Student: What is the starting design, and what is its target?

Target sequence: MCAHYTDDEEGKRVVTSDGDEIGMVKAVRDGQLHVDPDPGMTDSIKATLGWGDADEGTYALDEDHVESVTDDEIHLSRM

Starting binder: QVQLVETGGGLVQAGGSLRLSCAASGNVFRIDDMGWYRQAPGKQRELVAAISDGGRTEYADSVQGRFTISRDNAKNAVYLQMNSLTPEDTAVYFCNAAKYLRGYPPLAFEYWGQGTQVTVSS

The two are predicted to dock like this:
């Protein structure tokens, strides 16, 4: 499974398997999705998603957590 | 995303009353818990009152019997009726809302308002 996203993914909503929006794709860097999180994001949610320090205000999304990609949304697998 | 807007703060004489209002807006249809916190100069922010989506309430001991929290789920709004105010109630009052991440019950997104000043003169 290869992380090979392009900037076509920018602006897509990132949603959990239960339908909760957690952020939006801000950028694609080195083929990886970088997410601008929901303003209500807490440290506990970041820890659960495995997110570390921000990279220019966004967080890299682990490919193992992506279940599917649609025209408008990145759907996360159950965590 | 949830945006919180507080109104109703101001200056009031001791013994008086104020009613704070806060409405959540944005593309979020569900807010689980709402509440009010306050912070006086030099003090830590403290819980004043909280209310669940089902209407269960919690109050700080210092305000029990004087303050009443309520909410209007159709408007995503929360209210704080403050009676018998004393100068010790002087603080910035912050609206708070939480949306629990479904499937992960203790985890929640948290949203805060900008705060509204309440000043109680003697």
């Amino acid at each position: 499974m290869c992380a090979h996203y392009t900037d076509d993914e920018e602006g897509k909503r990132v949603v959990t398997s239960d339908g909760d929006e957690i952020g939006m794709v801000k950028a694609v860097r080195d083929g990886q999705l970088h997410v601008d999180p929901d303003p209500g994001m807490t440290d506990s949610i970041k820890a659960t998603l495995g997110w570390g320090d921000a990279d220019e205000g966004t967080y890299a999304l682990d490919e193992d957590h992506v279940e599917s990609v649609t025209d408008d949304e990145i759907h996360l697998s159950r965590m | 995303q949830v945006q919180l807007v507080e109104t109703g703060g101001g200056l009031v004489q001791a013994g008086g009353s104020l009613r704070l209002s806060c409405a959540a807006s944005g593309n979020v249809f569900r807010i689980d818990d709402m509440g009010w916190y306050r912070q006086a100069p030099g003090k830590q922010r403290e819980l004043v009152a909280a209310i669940s989506d089902g209407g269960r309430t919690e109050y700080a001991d210092s305000v029990q019997g004087r303050f009443t929290i309520s909410r209007d789920n159709a408007k995503n709004a929360v209210y704080l009726q403050m009676n018998s105010l004393t100068p010790e109630d002087t603080a910035v009052y912050f609206c708070n809302a939480a949306k629990y991440l479904r499937g992960y019950p203790p985890l929640a997104f948290e949203y805060w308002g900008q705060g509204t000043q309440v000043t109680v003169s003697s």

Tutor: It is a nanobody against a PRC-barrel domain protein from Halovivax, with each chain numbered sequentially. All structures and binding outcomes here are computed predictions, not measurements.

The binder sits mainly on its CDR3 loop. Phe109 lies against target Ile22, Asp38, Gly40, Met41 and Ile45, while its neighbours hydrogen-bond to target Asp38, Gly40 and Thr42. Earlier in the loop, Arg102 reaches the target's acidic Asp18 and Asp20.

Student: Take R102S, L107A and Y111Q. Arg102 salt-bridges target Asp20, Leu107 rests on target Ser44 and Thr48, and Tyr111 hydrogen-bonds to target Asp38. Do the changes help or harm?

Tutor: They harm predicted binding greatly, and no reliable pose emerges. Shortening three contacting side chains probably removes too much support, though their effects cannot be separated.

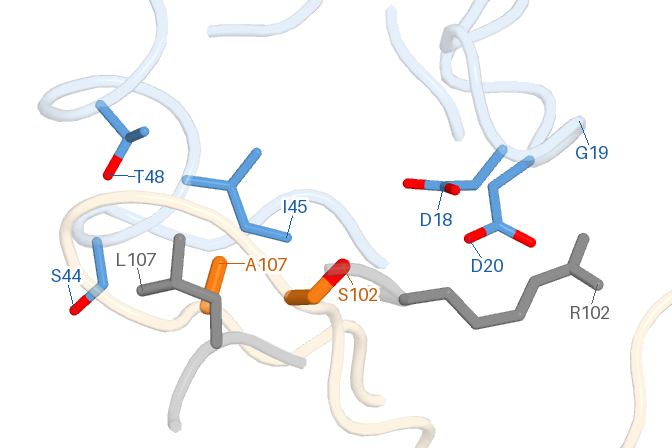
R102S and L107A overlaid on the earlier pose near target Asp18, Asp20, Ser44 and Thr48, with old side chains gray, new ones orange and target residues blue. Each close-up shows one of several predicted models, with close polar atoms joined by dashes; some don't hold up in repeat predictions, and the text doesn't count them.

Student: Rank Y104L against the template, our best design so far. Tyr104 touches target Thr48 and Met79, hydrogen-bonding to the latter's backbone.

Tutor: The template is predicted to bind more strongly. Leu104 finds no lasting contact, and Arg102 loses its bonds to target Asp18 and Asp20, although binder Asn27 gains one to target Glu21. Tyrosine may help position this version of the loop.

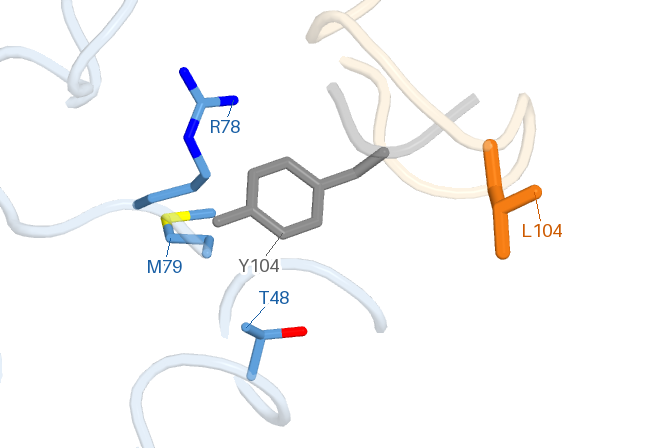
Y104L beside target Thr48, Arg78 and Met79.

Student: Evaluate L101Q, F109G and Y111S: better, worse or equivalent? Leu101 touches target Asp20, Phe109 the patch around target Ile45, and Tyr111 target Asp38 and Gly40.

Tutor: A far worse binder in the prediction, with no dependable placement. Glycine and serine probably leave bare the surface that two aromatic rings covered.

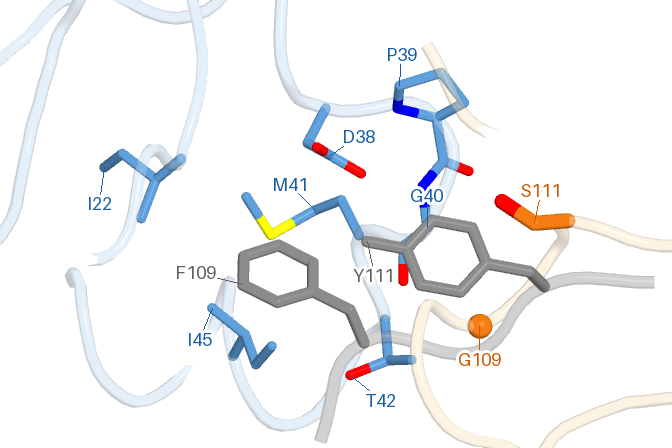
F109G and Y111S overlaid on the earlier pose near target Ile22, Asp38 and Ile45.

Student: Do L107I, F109N and E110S help or harm? Leu107 and Phe109 lean on the target helix, and Glu110 touches target Thr42 and pairs backbones with target Gly40.

Tutor: They harm modelled binding severely, leaving the pose uncertain. Polar asparagine may suit target Met41 and Ile45 poorly, but the other changes could contribute.

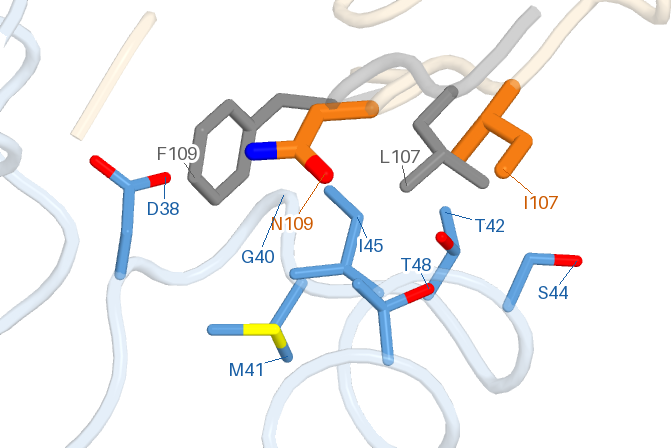
F109N and L107I overlaid on the earlier pose near target Met41, Ile45 and Thr48.

Student: How do A108V, F109L and Y111H rank? Ala108's backbone bonds to target Thr42, Phe109 covers target Ile45, and Tyr111 bonds to target Asp38.

Tutor: The template is expected to bind far more strongly, and the candidate has no convincing pose. Histidine may fall short of target Asp38, or branched valine may strain the loop.

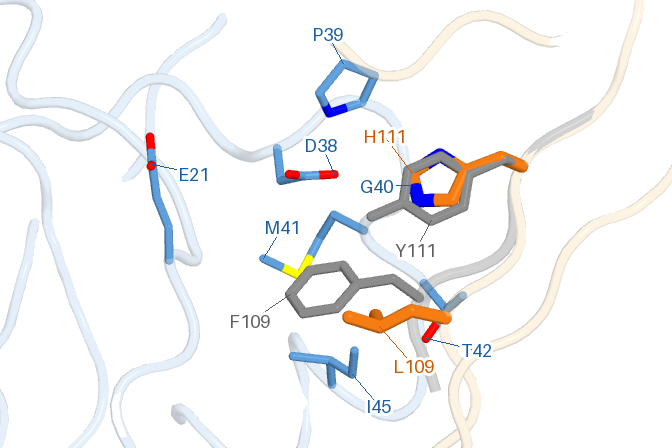
F109L and Y111H overlaid on the earlier pose near target Asp38, Gly40 and Ile45.

Student: Evaluate V28I, Y104L and F109L. Val28, in CDR1, has no stable contact; Tyr104 meets target Thr48 and Met79, and Phe109 spans target Ile22, Met41 and Ile45.

Tutor: A better predicted binder, and the new template. Ile28 stays out of contact, Leu104 grazes target Met79, and Leu109 sits against target Gly40 and Ile45. Arg102 loses its bonds to target Asp18 and Asp20. These contacts do not explain the gain. Since Y104L alone hurts, its companions evidently matter.

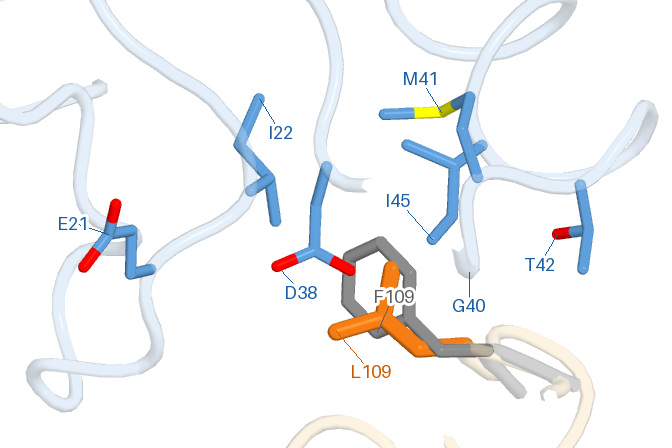
F109L among target Ile22, Gly40, Met41 and Ile45.

Student: Do A108S and Y111N help or harm? Ala108 bonds to target Thr42, while Tyr111 bonds to target Asp38 and lies along its neighbours Pro39 and Gly40.

Tutor: They harm predicted binding badly, and the binder cannot be placed with confidence. Asparagine probably cannot match tyrosine's reach or broad face, though serine may share the blame.

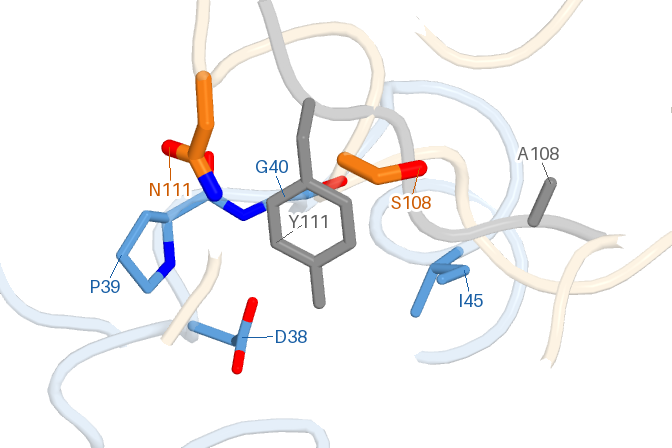
Y111N and A108S overlaid on the earlier pose near target Asp38, Pro39 and Gly40.

Student: Rank L104I, L107E and A108M. Leu104 brushes target Met79, Leu107 contacts target Ser44 and Ile45, and Ala108 bonds to target Thr42.

Tutor: The template is far stronger in the prediction; this candidate finds no clear pose. One plausible cost is putting glutamate's charge against a nonpolar part of the target helix.

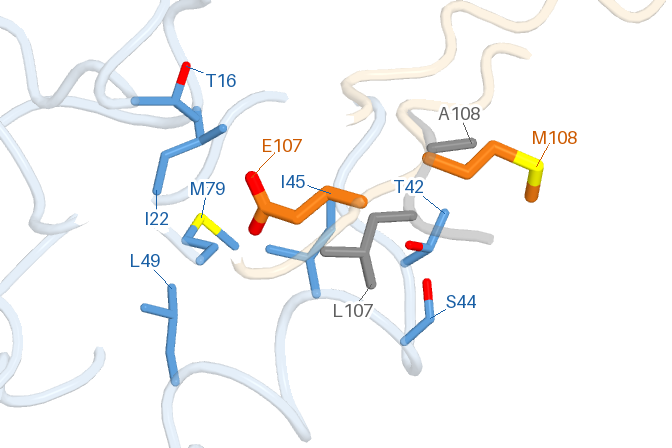
L107E and A108M overlaid on the earlier pose near target Thr42, Ser44 and Ile45.

Student: Is E110Q better, worse or equivalent? Glu110 pairs backbones with target Gly40 and touches target Thr42.

Tutor: Better, as computed, so it becomes the template. Gln110 keeps both contacts. Removing a negative charge may ease repulsion from this acidic target.

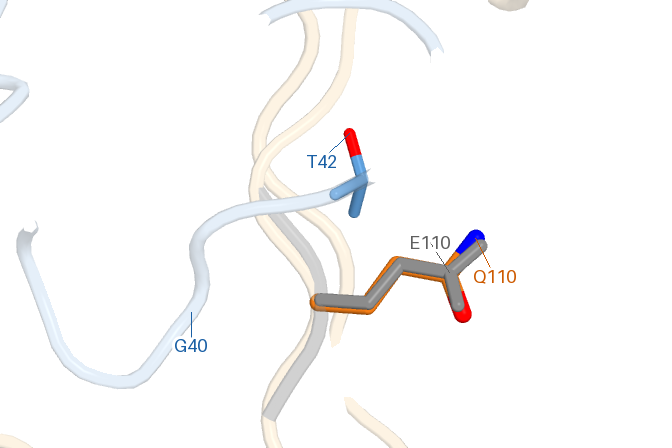
E110Q beside target Gly40 and Thr42.

Student: Tell me whether S52T with A108P helps or harms. Ser52, in CDR2, has no regular target contact, and Ala108's backbone bonds to target Thr42.

Tutor: The pair harms expected binding greatly, with no trustworthy pose. Proline could constrain this loop awkwardly, or threonine could disturb the nanobody; neither is tested alone.

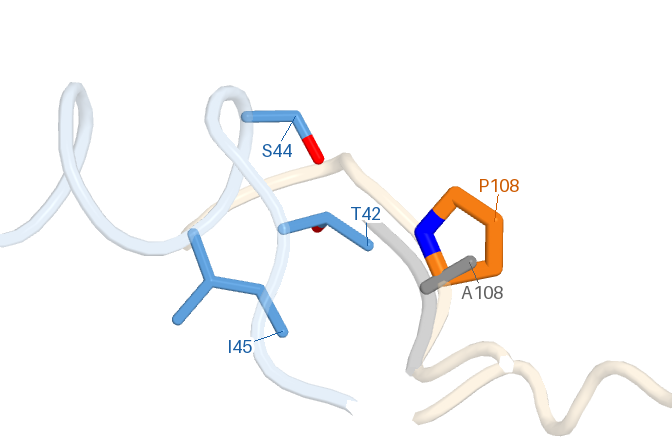
A108P overlaid on the earlier pose near target Thr42, Ser44 and Ile45.

Student: Rank P105S, P106D and Q110E. Pro105 has no persistent contact, Pro106's backbone bonds to target Ser44, and Gln110 meets target Gly40 and Thr42.

Tutor: The candidate is predicted to be stronger and becomes the template. Ser105 hydrogen-bonds to the backbone of target Met79, Asp106 makes no lasting contact, and Glu110 keeps that position's contacts. Binder Gly103 gains backbone bonds to target Asp18 and Met79, and Leu104 reaches target Thr16, while Leu101 leaves target Ile45. Removing two prolines may let the loop settle differently, outweighing the restored charge.

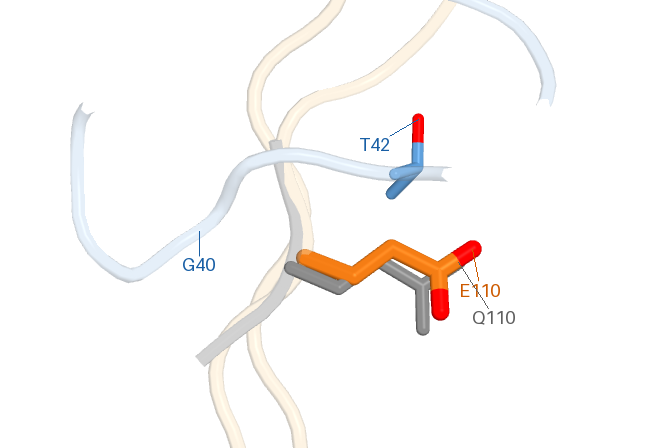
Q110E beside target Gly40 and Thr42.

Student: Evaluate L101Y, G103Q and S105L. Leu101 touches target Thr16 and Asp20, Gly103 bonds to target Asp18 and Met79, and Ser105 also bonds to that methionine.

Tutor: A much worse modelled binder, lacking a reliable pose. Three larger side chains may crowd a closely fitting turn, and leucine has no hydroxyl to offer.

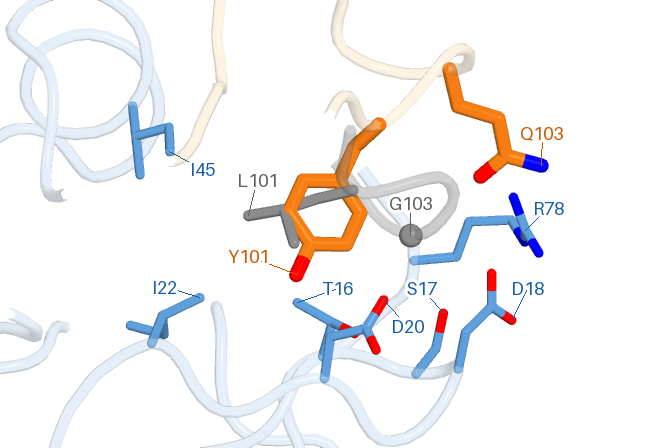
G103Q and L101Y overlaid on the earlier pose near target Thr16, Asp18 and Asp20.

Student: Do S105V, A108T and Y111N help or harm? The old residues hydrogen-bond to target Met79, Thr42 and Asp38, respectively.

Tutor: They harm predicted binding heavily, and the placement is unresolved. Losing Tyr111 is again a suspect, alongside losing the hydroxyl of Ser105.

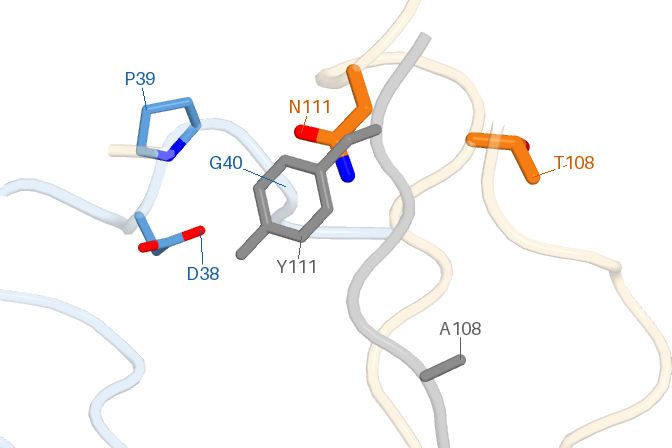
Y111N and A108T overlaid on the earlier pose near target Asp38, Pro39 and Gly40.

Student: Rank A98L with A108P. Ala98 makes no consistent target contact, and Ala108 still bonds to target Thr42.

Tutor: The candidate appears stronger in the prediction and becomes the template. Leu98 has no stable contact either, and Glu110 stops touching target Thr42. Pro108 keeps the backbone bond, presumably through its carbonyl, since proline has no amide hydrogen. The contacts do not explain the gain. Proline might stiffen this loop usefully, but its earlier failure, with another partner and template, suggests that context matters.

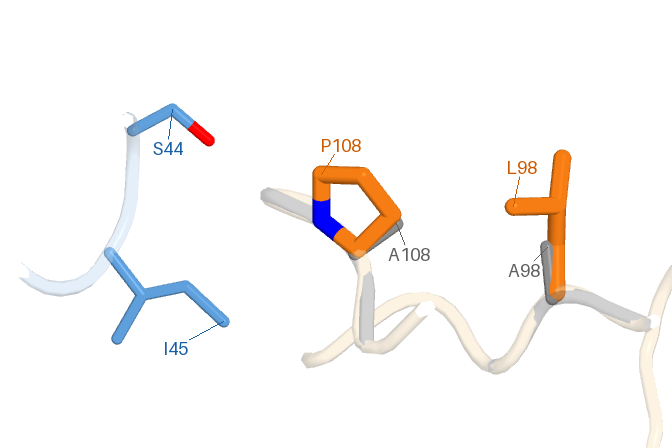
A108P and A98L with target Ser44 and Ile45.

Student: Evaluate L104S. Leu104 lies against target Thr16 and Met79.

Tutor: A far worse predicted binder, with no credible pose. This single change isolates the position: small, polar serine probably cannot supply the nonpolar packing the loop now relies on.

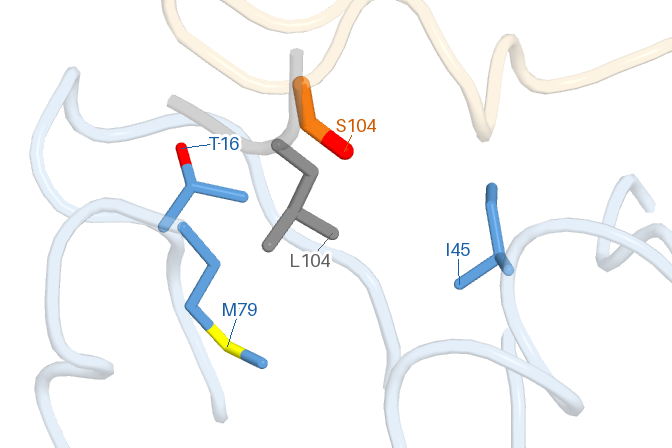
L104S overlaid on the earlier pose near target Thr16, Ile45 and Met79.

Student: Do L101I, L104I and S105T help or harm? Leu101 touches target Asp20 and Ile45, Leu104 touches target Thr16 and Met79, and Ser105 bonds to that methionine's backbone.

Tutor: They harm computed binding greatly. Ile101 keeps its partners, Ile104 trades target Met79 for Thr48, and Thr105 only skims the methionine. Binder Arg102 gains contact with target Asp18 but loses its bond to target Arg78, and Leu107 leaves target Thr48. All three new side chains branch next to the backbone, which may distort the turn.

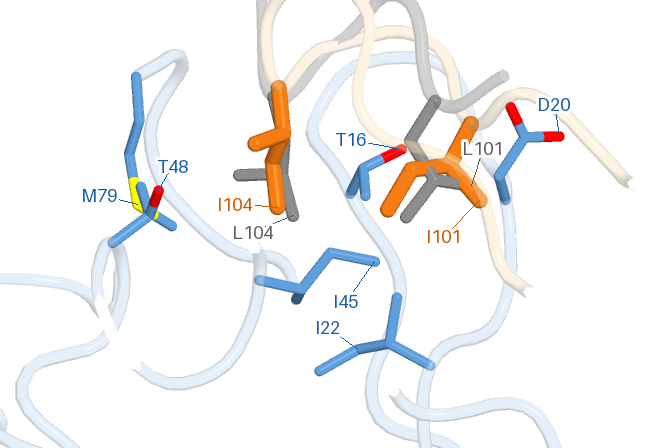
L104I and L101I near target Thr16, Asp20, Thr48 and Met79.

Student: Which design comes out best overall?

Tutor: The one carrying V28I, A98L, Y104L, P105S, P106D, A108P and F109L. It is predicted to bind far better than the start, with a confidently modelled interface.

Final sequence: QVQLVETGGGLVQAGGSLRLSCAASGNIFRIDDMGWYRQAPGKQRELVAAISDGGRTEYADSVQGRFTISRDNAKNAVYLQMNSLTPEDTAVYFCNALKYLRGLSDLPLEYWGQGTQVTVSS

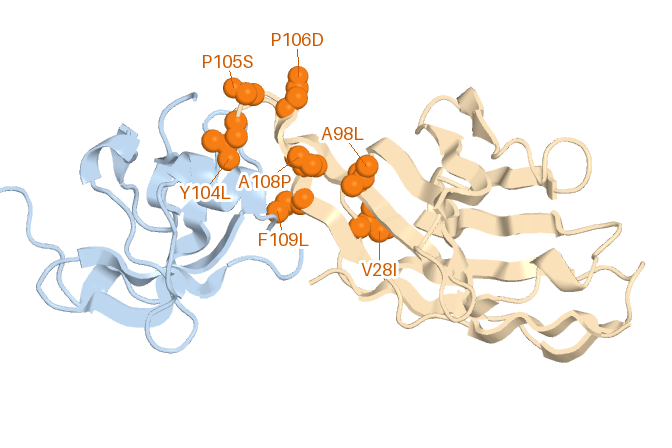
The final complex, with the target pale blue, the binder pale orange and side chains that differ from the start as orange spheres.

Student: What does this target want from a binder?

Tutor: The predictions favor a CDR3 that combines nonpolar packing with backbone hydrogen bonds. Binder Leu101, Leu107 and Leu109 gather around target Ile45, while Leu104 covers target Thr16 and Met79. Small Gly103 and Ser105 bond to that methionine's backbone, and the backbones of Arg102, Pro108 and Glu110 hold target Arg78, Thr42 and Gly40. Tyr111 supplies a ring and a hydrogen bond at target Asp38, and the binder's positive Arg30 and Lys99 pair with target Asp20.

They disfavor serine at binder position 104. Less certainly, because these changes come in groups, they argue against replacing Tyr111, putting glycine or asparagine at 109, placing a negative charge at 107, or crowding positions 101 to 105 with bulkier side chains or ones that branch beside the backbone.